The target was the bacterial iron-sulfur cluster assembly protein CyaY.

Target sequence: MNESEFDKRATDTLLRIEQAIEESGADIDFEGAGGILTLEFANGSKIIINKQGAAKQIWVAARSGGFHYGYVNGEWVNDQGGGELFAELSRLVREQSGEDVTLGS

Starting binder sequence: SPAAKRLAQQAEILMIYQMVLRGGVEAFSKLQAKGPDDPKVKKILRDYAIQLKALLKLAIRLYKKVKDPKLKAEVGELIAQIKKQIVRFSQ

A model of the two together, with the target as the first chain:
Amino acid sequence: MNESEFDKRATDTLLRIEQAIEESGADIDFEGAGGILTLEFANGSKIIINKQGAAKQIWVAARSGGFHYGYVNGEWVNDQGGGELFAELSRLVREQSGEDVTLGS
Amino acid sequence: SPAAKRLAQQAEILMIYQMVLRGGVEAFSKLQAKGPDDPKVKKILRDYAIQLKALLKLAIRLYKKVKDPKLKAEVGELIAQIKKQIVRFSQ
């Protein structure tokens, strides 16, 4: 995947995450700027998500750690163990916010 | 609770710092491998500089919220580091 294709797919994915949050109805504030999407929960904690073009990955920073997702066969897959981005992000959101949400891809 | 907010602020400092550090390592690696004139390298450096400016905004907001003097000093150092990286990668 070239840099232009990565940028388009990663941007579309961050927009899809925003949409999934809105569709969930969860009490999650979000702000996107500069290729970074910040989620803020009612308890004041955050998850920070960014496009990393140099690595061709989406990076997720959460309370429990940092996670890196590469694009494989139409999905963003964790480079440490193969978990899918939306499934793992849903788990991180539930763990950190206490809200029982599933973010649909 | 005040303890939960303090832990959230500590975590946010670390999250921003990791993005600055890892982003810089990745950007510098591409610069070394391909040189500054490669169009793909130029885009990577520009995008990283834009991300640094967004991270700076987050760090400044955090600085204004933090009341604990030790954490406030840590955010101040983070802000200084982000500003240095912006100068380094905005050329």

All structures and binding effects described here were predicted by computation, not measured in a laboratory.

With L21F+Y48F, predicted binding went up relative to the starting binder. Neither position 21 in binder helix 1 nor position 48 in helix 2 held a consistent target contact before or after, and binder Arg22 lost its hydrogen bond to target His68. The contacts did not explain the gain, and neither substitution could be credited alone. This variant became the reference, the design on which further substitutions were made and judged.

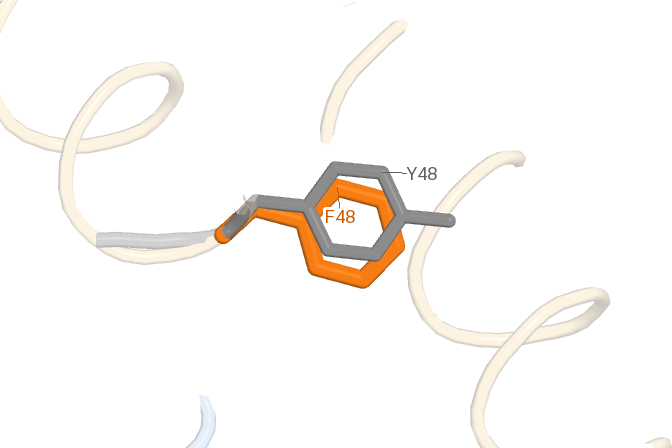
Y48F, with the old side chain gray and the new one orange; target residues, blue in close-ups, were too distant to be drawn here. Only one of the repeated predictions is pictured each time, with dashes for its possible hydrogen bonds; a bond that most other predictions lack is treated as absent in the text.

The R22K+I50V variant, set against the reference, was a weaker predicted binder and was dropped. In helix 1, Lys22 lay against target Trp59 as arginine had, and in helix 2, Val50 kept the contact with target Gly34. Arginine's flat guanidinium group may have suited the tryptophan ring better, but the smaller side chain at position 50 could also have contributed.

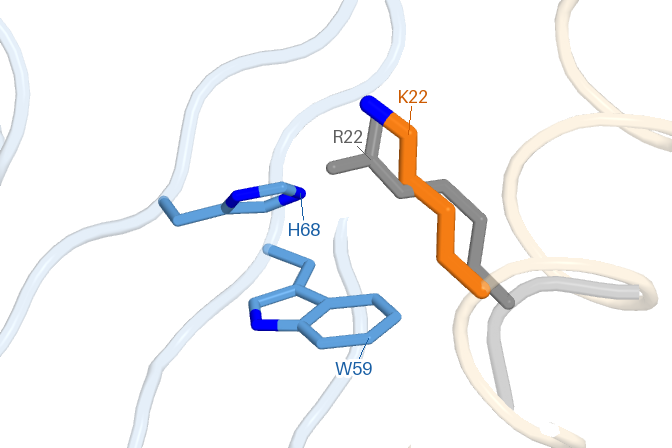
R22K with target Trp59 and His68.

The verdict on R61E was an equivalent predicted binder, so the reference stood. Arg61 in binder helix 2 had formed a salt bridge with target Glu31, whereas glutamate found no lasting partner. Tolerance of a charge reversal suggested that this bridge contributed little.

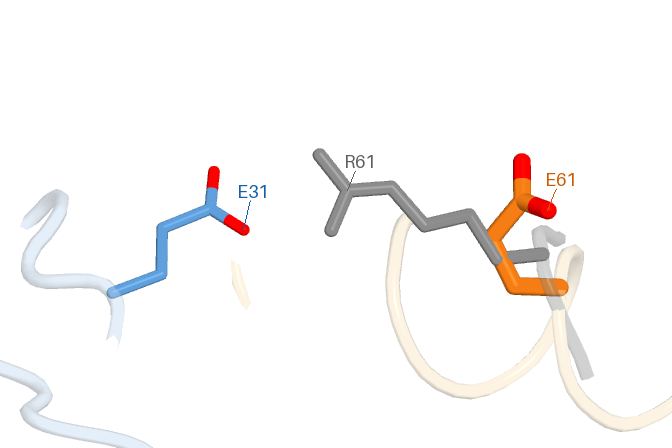
R61E with target Glu31.

When R22T was modeled, the complex was strongly destabilized, and arginine was retained. Thr22 still touched target Trp59, but binder Met15 lost contact with target Lys46, and binder Met19 with target Ile49. A short, branched side chain probably covered the ring less well and unsettled the neighboring packing of helix 1.

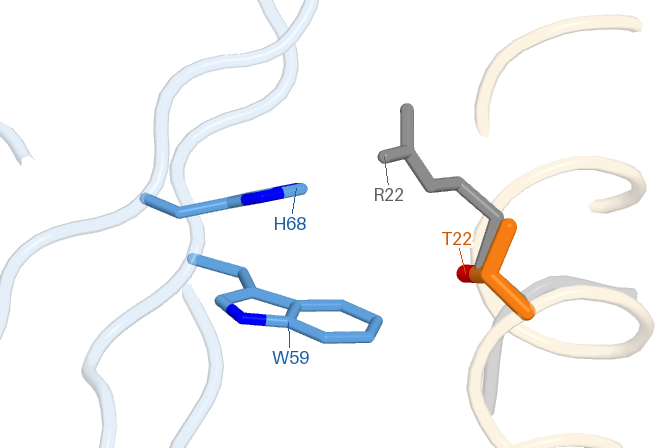
R22T with target Trp59 and His68.

Predicted binding fell sharply with M19K, which was rejected. Met19 in binder helix 1 had rested against target Ile48, Ile49 and Asn50. The variant could not be placed reliably on the target, so its contacts were unknown, but burying a charge against this largely nonpolar patch of strand was a likely cost.

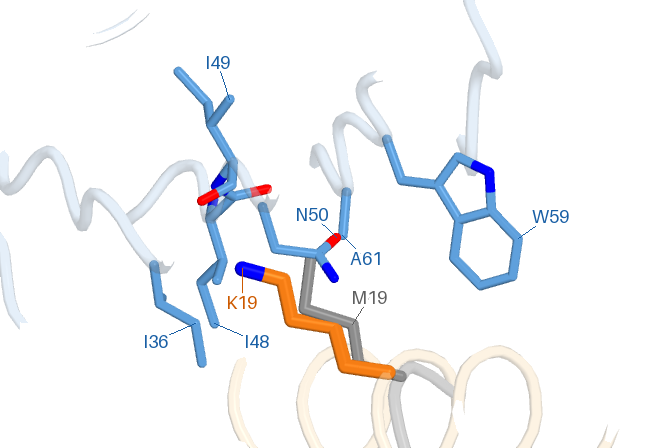
M19K laid onto the earlier design's pose, with target Ile36, Ile48, Ile49, Asn50, Trp59 and Ala61.

The I13T variant was predicted to bind far more strongly than the reference. Ile13 in helix 1 had made no persistent target contact, whereas Thr13 lay against target Lys46, and the binder shifted its position. Binder Glu12 and Met15 left Lys46, breaking the Glu12 salt bridge. In exchange, Glu12 hydrogen-bonded to target Ser45, and binder Gln9 settled against target Gly44 and Ser45. The smaller, more polar threonine may have let helix 1 seat better along this strand. I13T was carried forward with L21F+Y48F as the new reference.

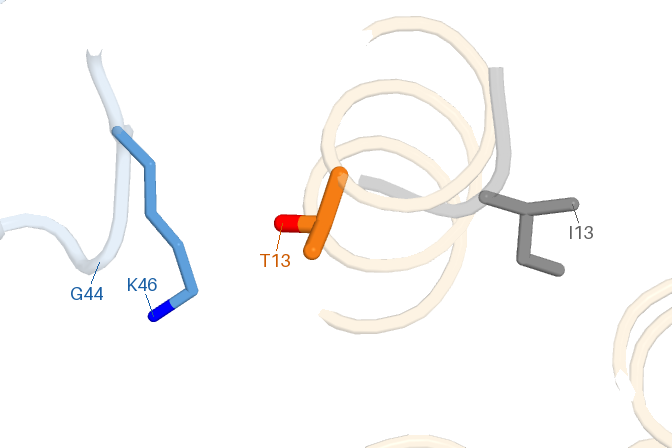
I13T, with the old binder laid onto the new pose, beside target Gly44 and Lys46.

For M15D+I50L, the computed verdict was an equivalent binder, and neither substitution was kept. Binder Met15 had leaned on target Arg63, but Asp15 made no regular contact despite its complementary charge. Leu50, like isoleucine, only grazed target Gly34. Neither position appeared to bear much load in this pose, unless their effects cancelled.

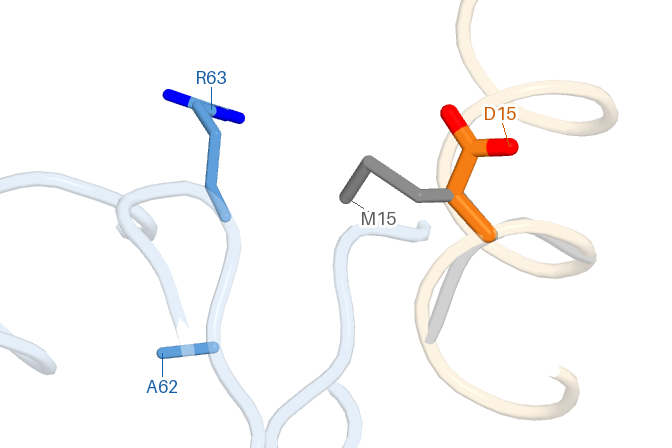
M15D with target Ala62 and Arg63.

Modeling Q9Y left the stability of the complex about the same, and Gln9 stayed. Tyrosine kept the contacts with target Gly44 and Ser45 and reached Asn43 in the adjoining loop, while binder Tyr17 lost contact with target Lys46. The gain and the loss may have offset each other.

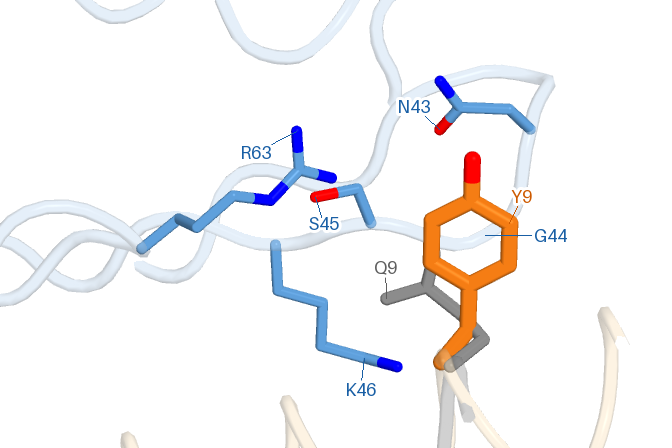
Q9Y with target Asn43, Gly44, Ser45, Lys46 and Arg63.

With Q51D, predicted binding stayed put, as did the reference. Gln51 in binder helix 2 had hydrogen-bonded to target Asn50 and the backbone of target Lys51. The shorter aspartate bonded to the backbone of target Gly35 instead and remained against target Ile36. Binder Lys40 and Ile44 lost contact with target Glu3 and Gly53, respectively, but binder Asp47 no longer sat near the like charge of target Asp7, plausibly an even trade.

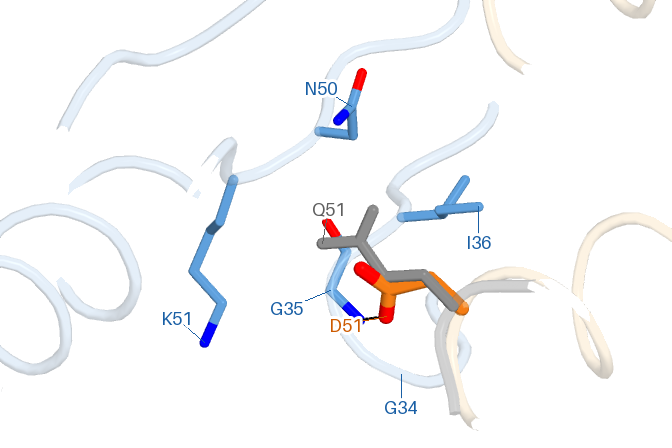
Q51D with target Gly34, Gly35, Ile36, Asn50 and Lys51.

Set against the reference, F28Y+A54N was an equivalent binder in the model and was not adopted. Tyr28 in helix 1 preserved phenylalanine's packing against target Gln52 and Ala54, adding hydrogen bonds to Gln52 and the backbone of target Gly53. In helix 2, Asn54 met target Ala33 as alanine had, and Gln51 gained contact with target Gly35. The new hydrogen bonds may only have repaid the cost of removing water from the polar groups.

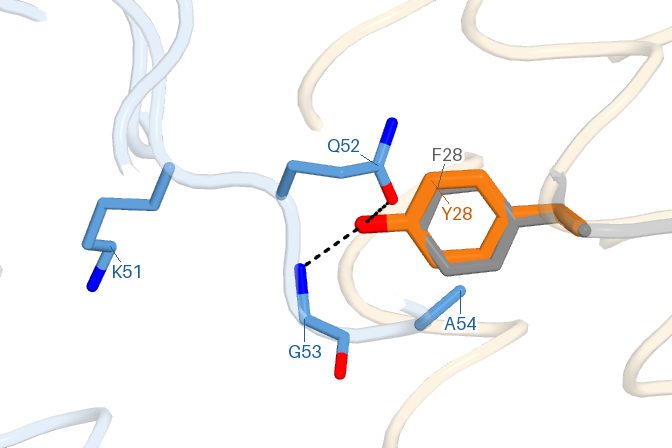
F28Y with target Lys51, Gln52, Gly53 and Ala54.

The verdict on K40A was no predicted change in binding, and it was set aside. Lys40 in binder helix 2 had lain against target Glu3, which alanine scarcely reached. Binder Lys43 gained salt bridges to target Glu3 and Asp7, perhaps compensating along this acidic helix.

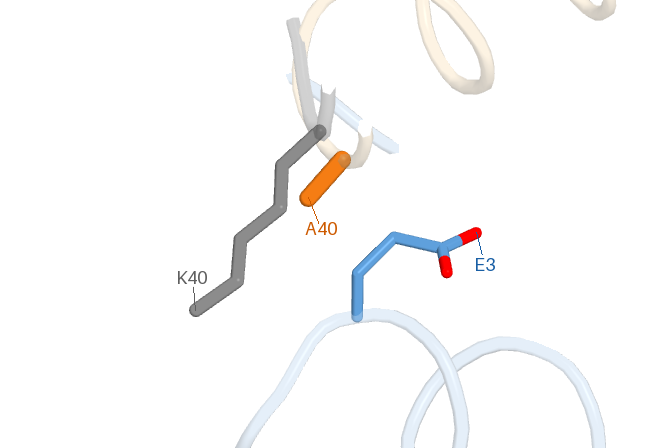
K40A with target Glu3.

When G23D was modeled, the complex was about as stable as before, and glycine was kept. Gly23 in binder helix 1 had only brushed target Trp59, while aspartate made fuller contact. A carboxylate probably had little to gain against that aromatic surface.

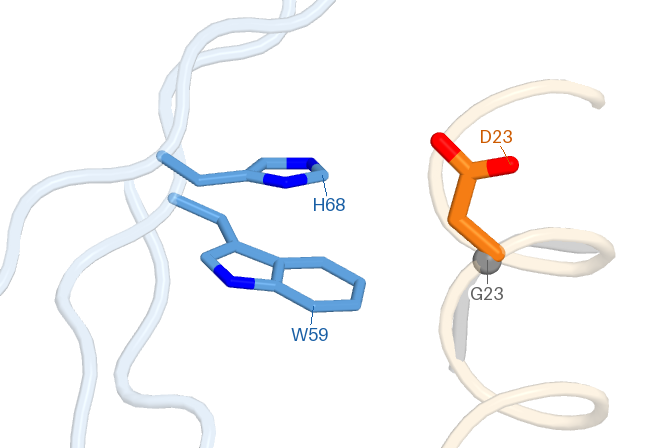
G23D with target Trp59 and His68.

Predicted binding held level with L31T+A54F, which was not carried forward. In helix 1, Thr31 gave up most of leucine's contact with target Ala54. In helix 2, Phe54 extended beyond target Ala33 to target Glu31 and Ile36. Packing gained at one site may have balanced packing lost at the other, but neither substitution was tested alone.

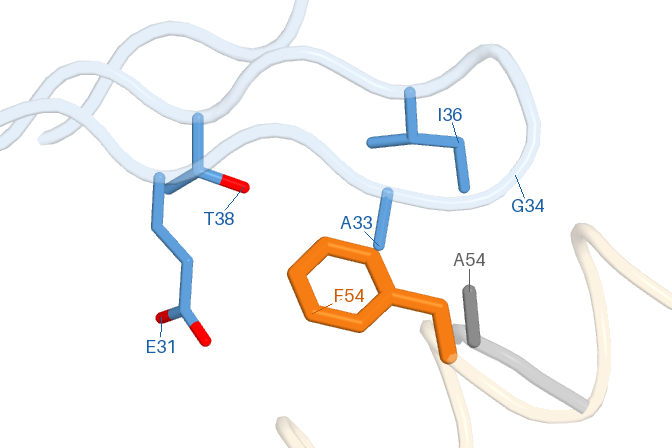
A54F with target Glu31, Ala33, Gly34, Ile36 and Thr38.

The K84W variant matched the reference in predicted binding and did not replace it. Position 84 in binder helix 3 engaged the target with neither side chain, so the added aromatic surface presumably went unused.

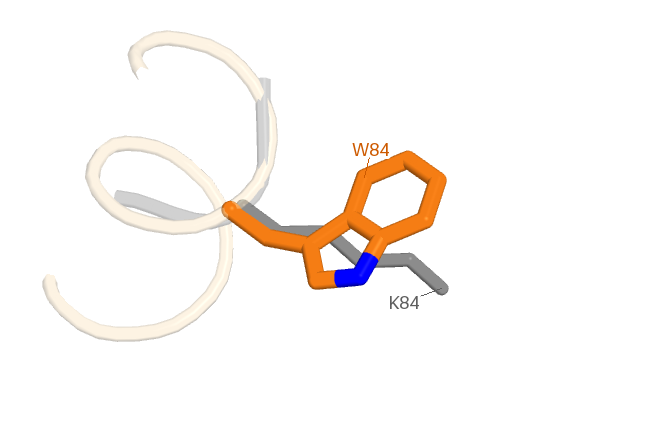
K84W, with no target residue near enough to be drawn.

For R61N, the modeled verdict was an equivalent binder, leaving the reference in place. Asparagine lost the salt bridge to target Glu31 and formed nothing in its stead. Together with R61E, this suggested that the bridge was dispensable.

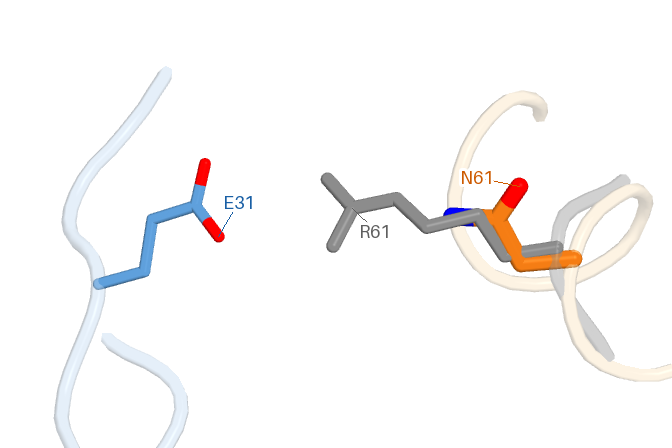
R61N with target Glu31.

When Q9L was modeled, the stability of the complex was essentially unaffected, and glutamine remained. Leucine still covered target Gly44 and Ser45, although binder Glu12 lost its hydrogen bond to Ser45 and binder Tyr17 its contact with target Lys46. Since glutamine, tyrosine and leucine all served, position 9 seemed to demand no particular chemistry.

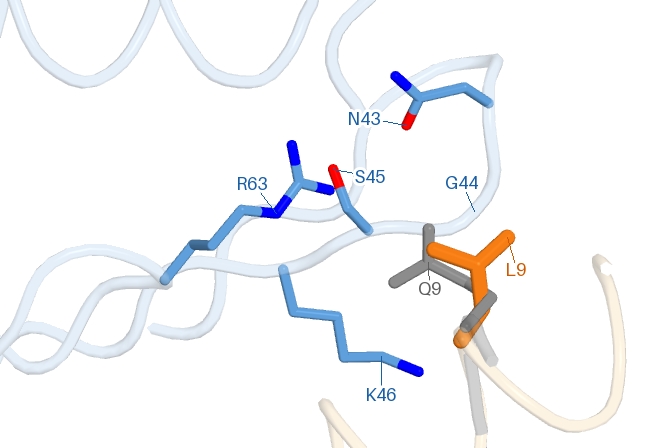
Q9L with target Asn43, Gly44, Ser45, Lys46 and Arg63.

With K40E, computed binding stayed about where it was, and the reference was unchanged. Glu40 kept the contact with target Glu3, hydrogen-bonded to its backbone and formed a salt bridge with target Lys56. Binder Lys43 again paired with target Glu3 and Asp7. The charges here appeared able to change partners at little cost.

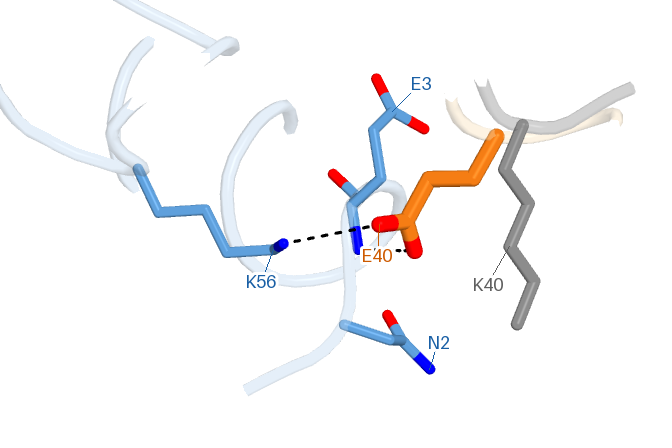
K40E with target Asn2, Glu3 and Lys56.

The T13Y variant was a far weaker predicted binder than the reference and was discarded. Tyr13 lost threonine's contact with target Lys46, and the binder shifted. Binder Glu12 and Met15 returned to Lys46, restoring the Glu12 salt bridge, while the contacts of binder Gln9 with target Gly44 and Ser45 and the hydrogen bond from Glu12 to Ser45 disappeared. This reversed the changes seen with I13T, supporting the inference that larger side chains at position 13 did not fit the favored pose.

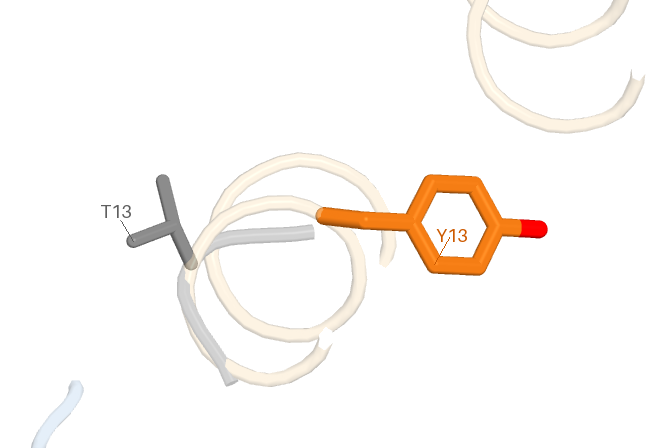
T13Y, with the old binder laid onto the new pose and no target residue near enough to be drawn.

The best design overall was L21F+Y48F+I13T, with a confidently modeled interface and far better predicted binding than the starting binder.

Final binder sequence: SPAAKRLAQQAETLMIYQMVFRGGVEAFSKLQAKGPDDPKVKKILRDFAIQLKALLKLAIRLYKKVKDPKLKAEVGELIAQIKKQIVRFSQ

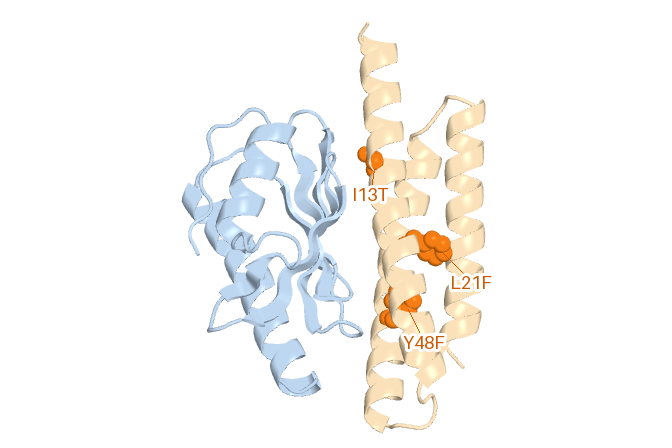
The whole final complex, with the target pale blue, the binder pale orange and the side chains of L21F+Y48F+I13T as orange spheres.

Against CyaY, the predictions favored binder helix 1 seated along the target strands, with a small side chain at position 13 beside target Lys46, where threonine far outperformed isoleucine and tyrosine. In that pose, binder Ile16, Tyr17 and Val20 covered target Ile48, which suggested a need for hydrophobic side chains, although none of them was varied. The predictions also favored nonpolar methionine at position 19 and arginine at position 22. Both were tested only before the pose shifted; afterward, Met19 lay against target Ala61 and Gly65, and Arg22 was no longer among the interface contacts. Binder Phe21 and Phe48 were favored as a pair, for unclear reasons.

Binder positions 9, 23, 40, 51 and 61 tolerated different chemistry, and extra hydrogen bonds or salt bridges around the target's loops and acidic helix brought no predicted gain. The predictions argued most strongly against bulk at position 13, a charge such as lysine at position 19, and a short side chain such as threonine at position 22.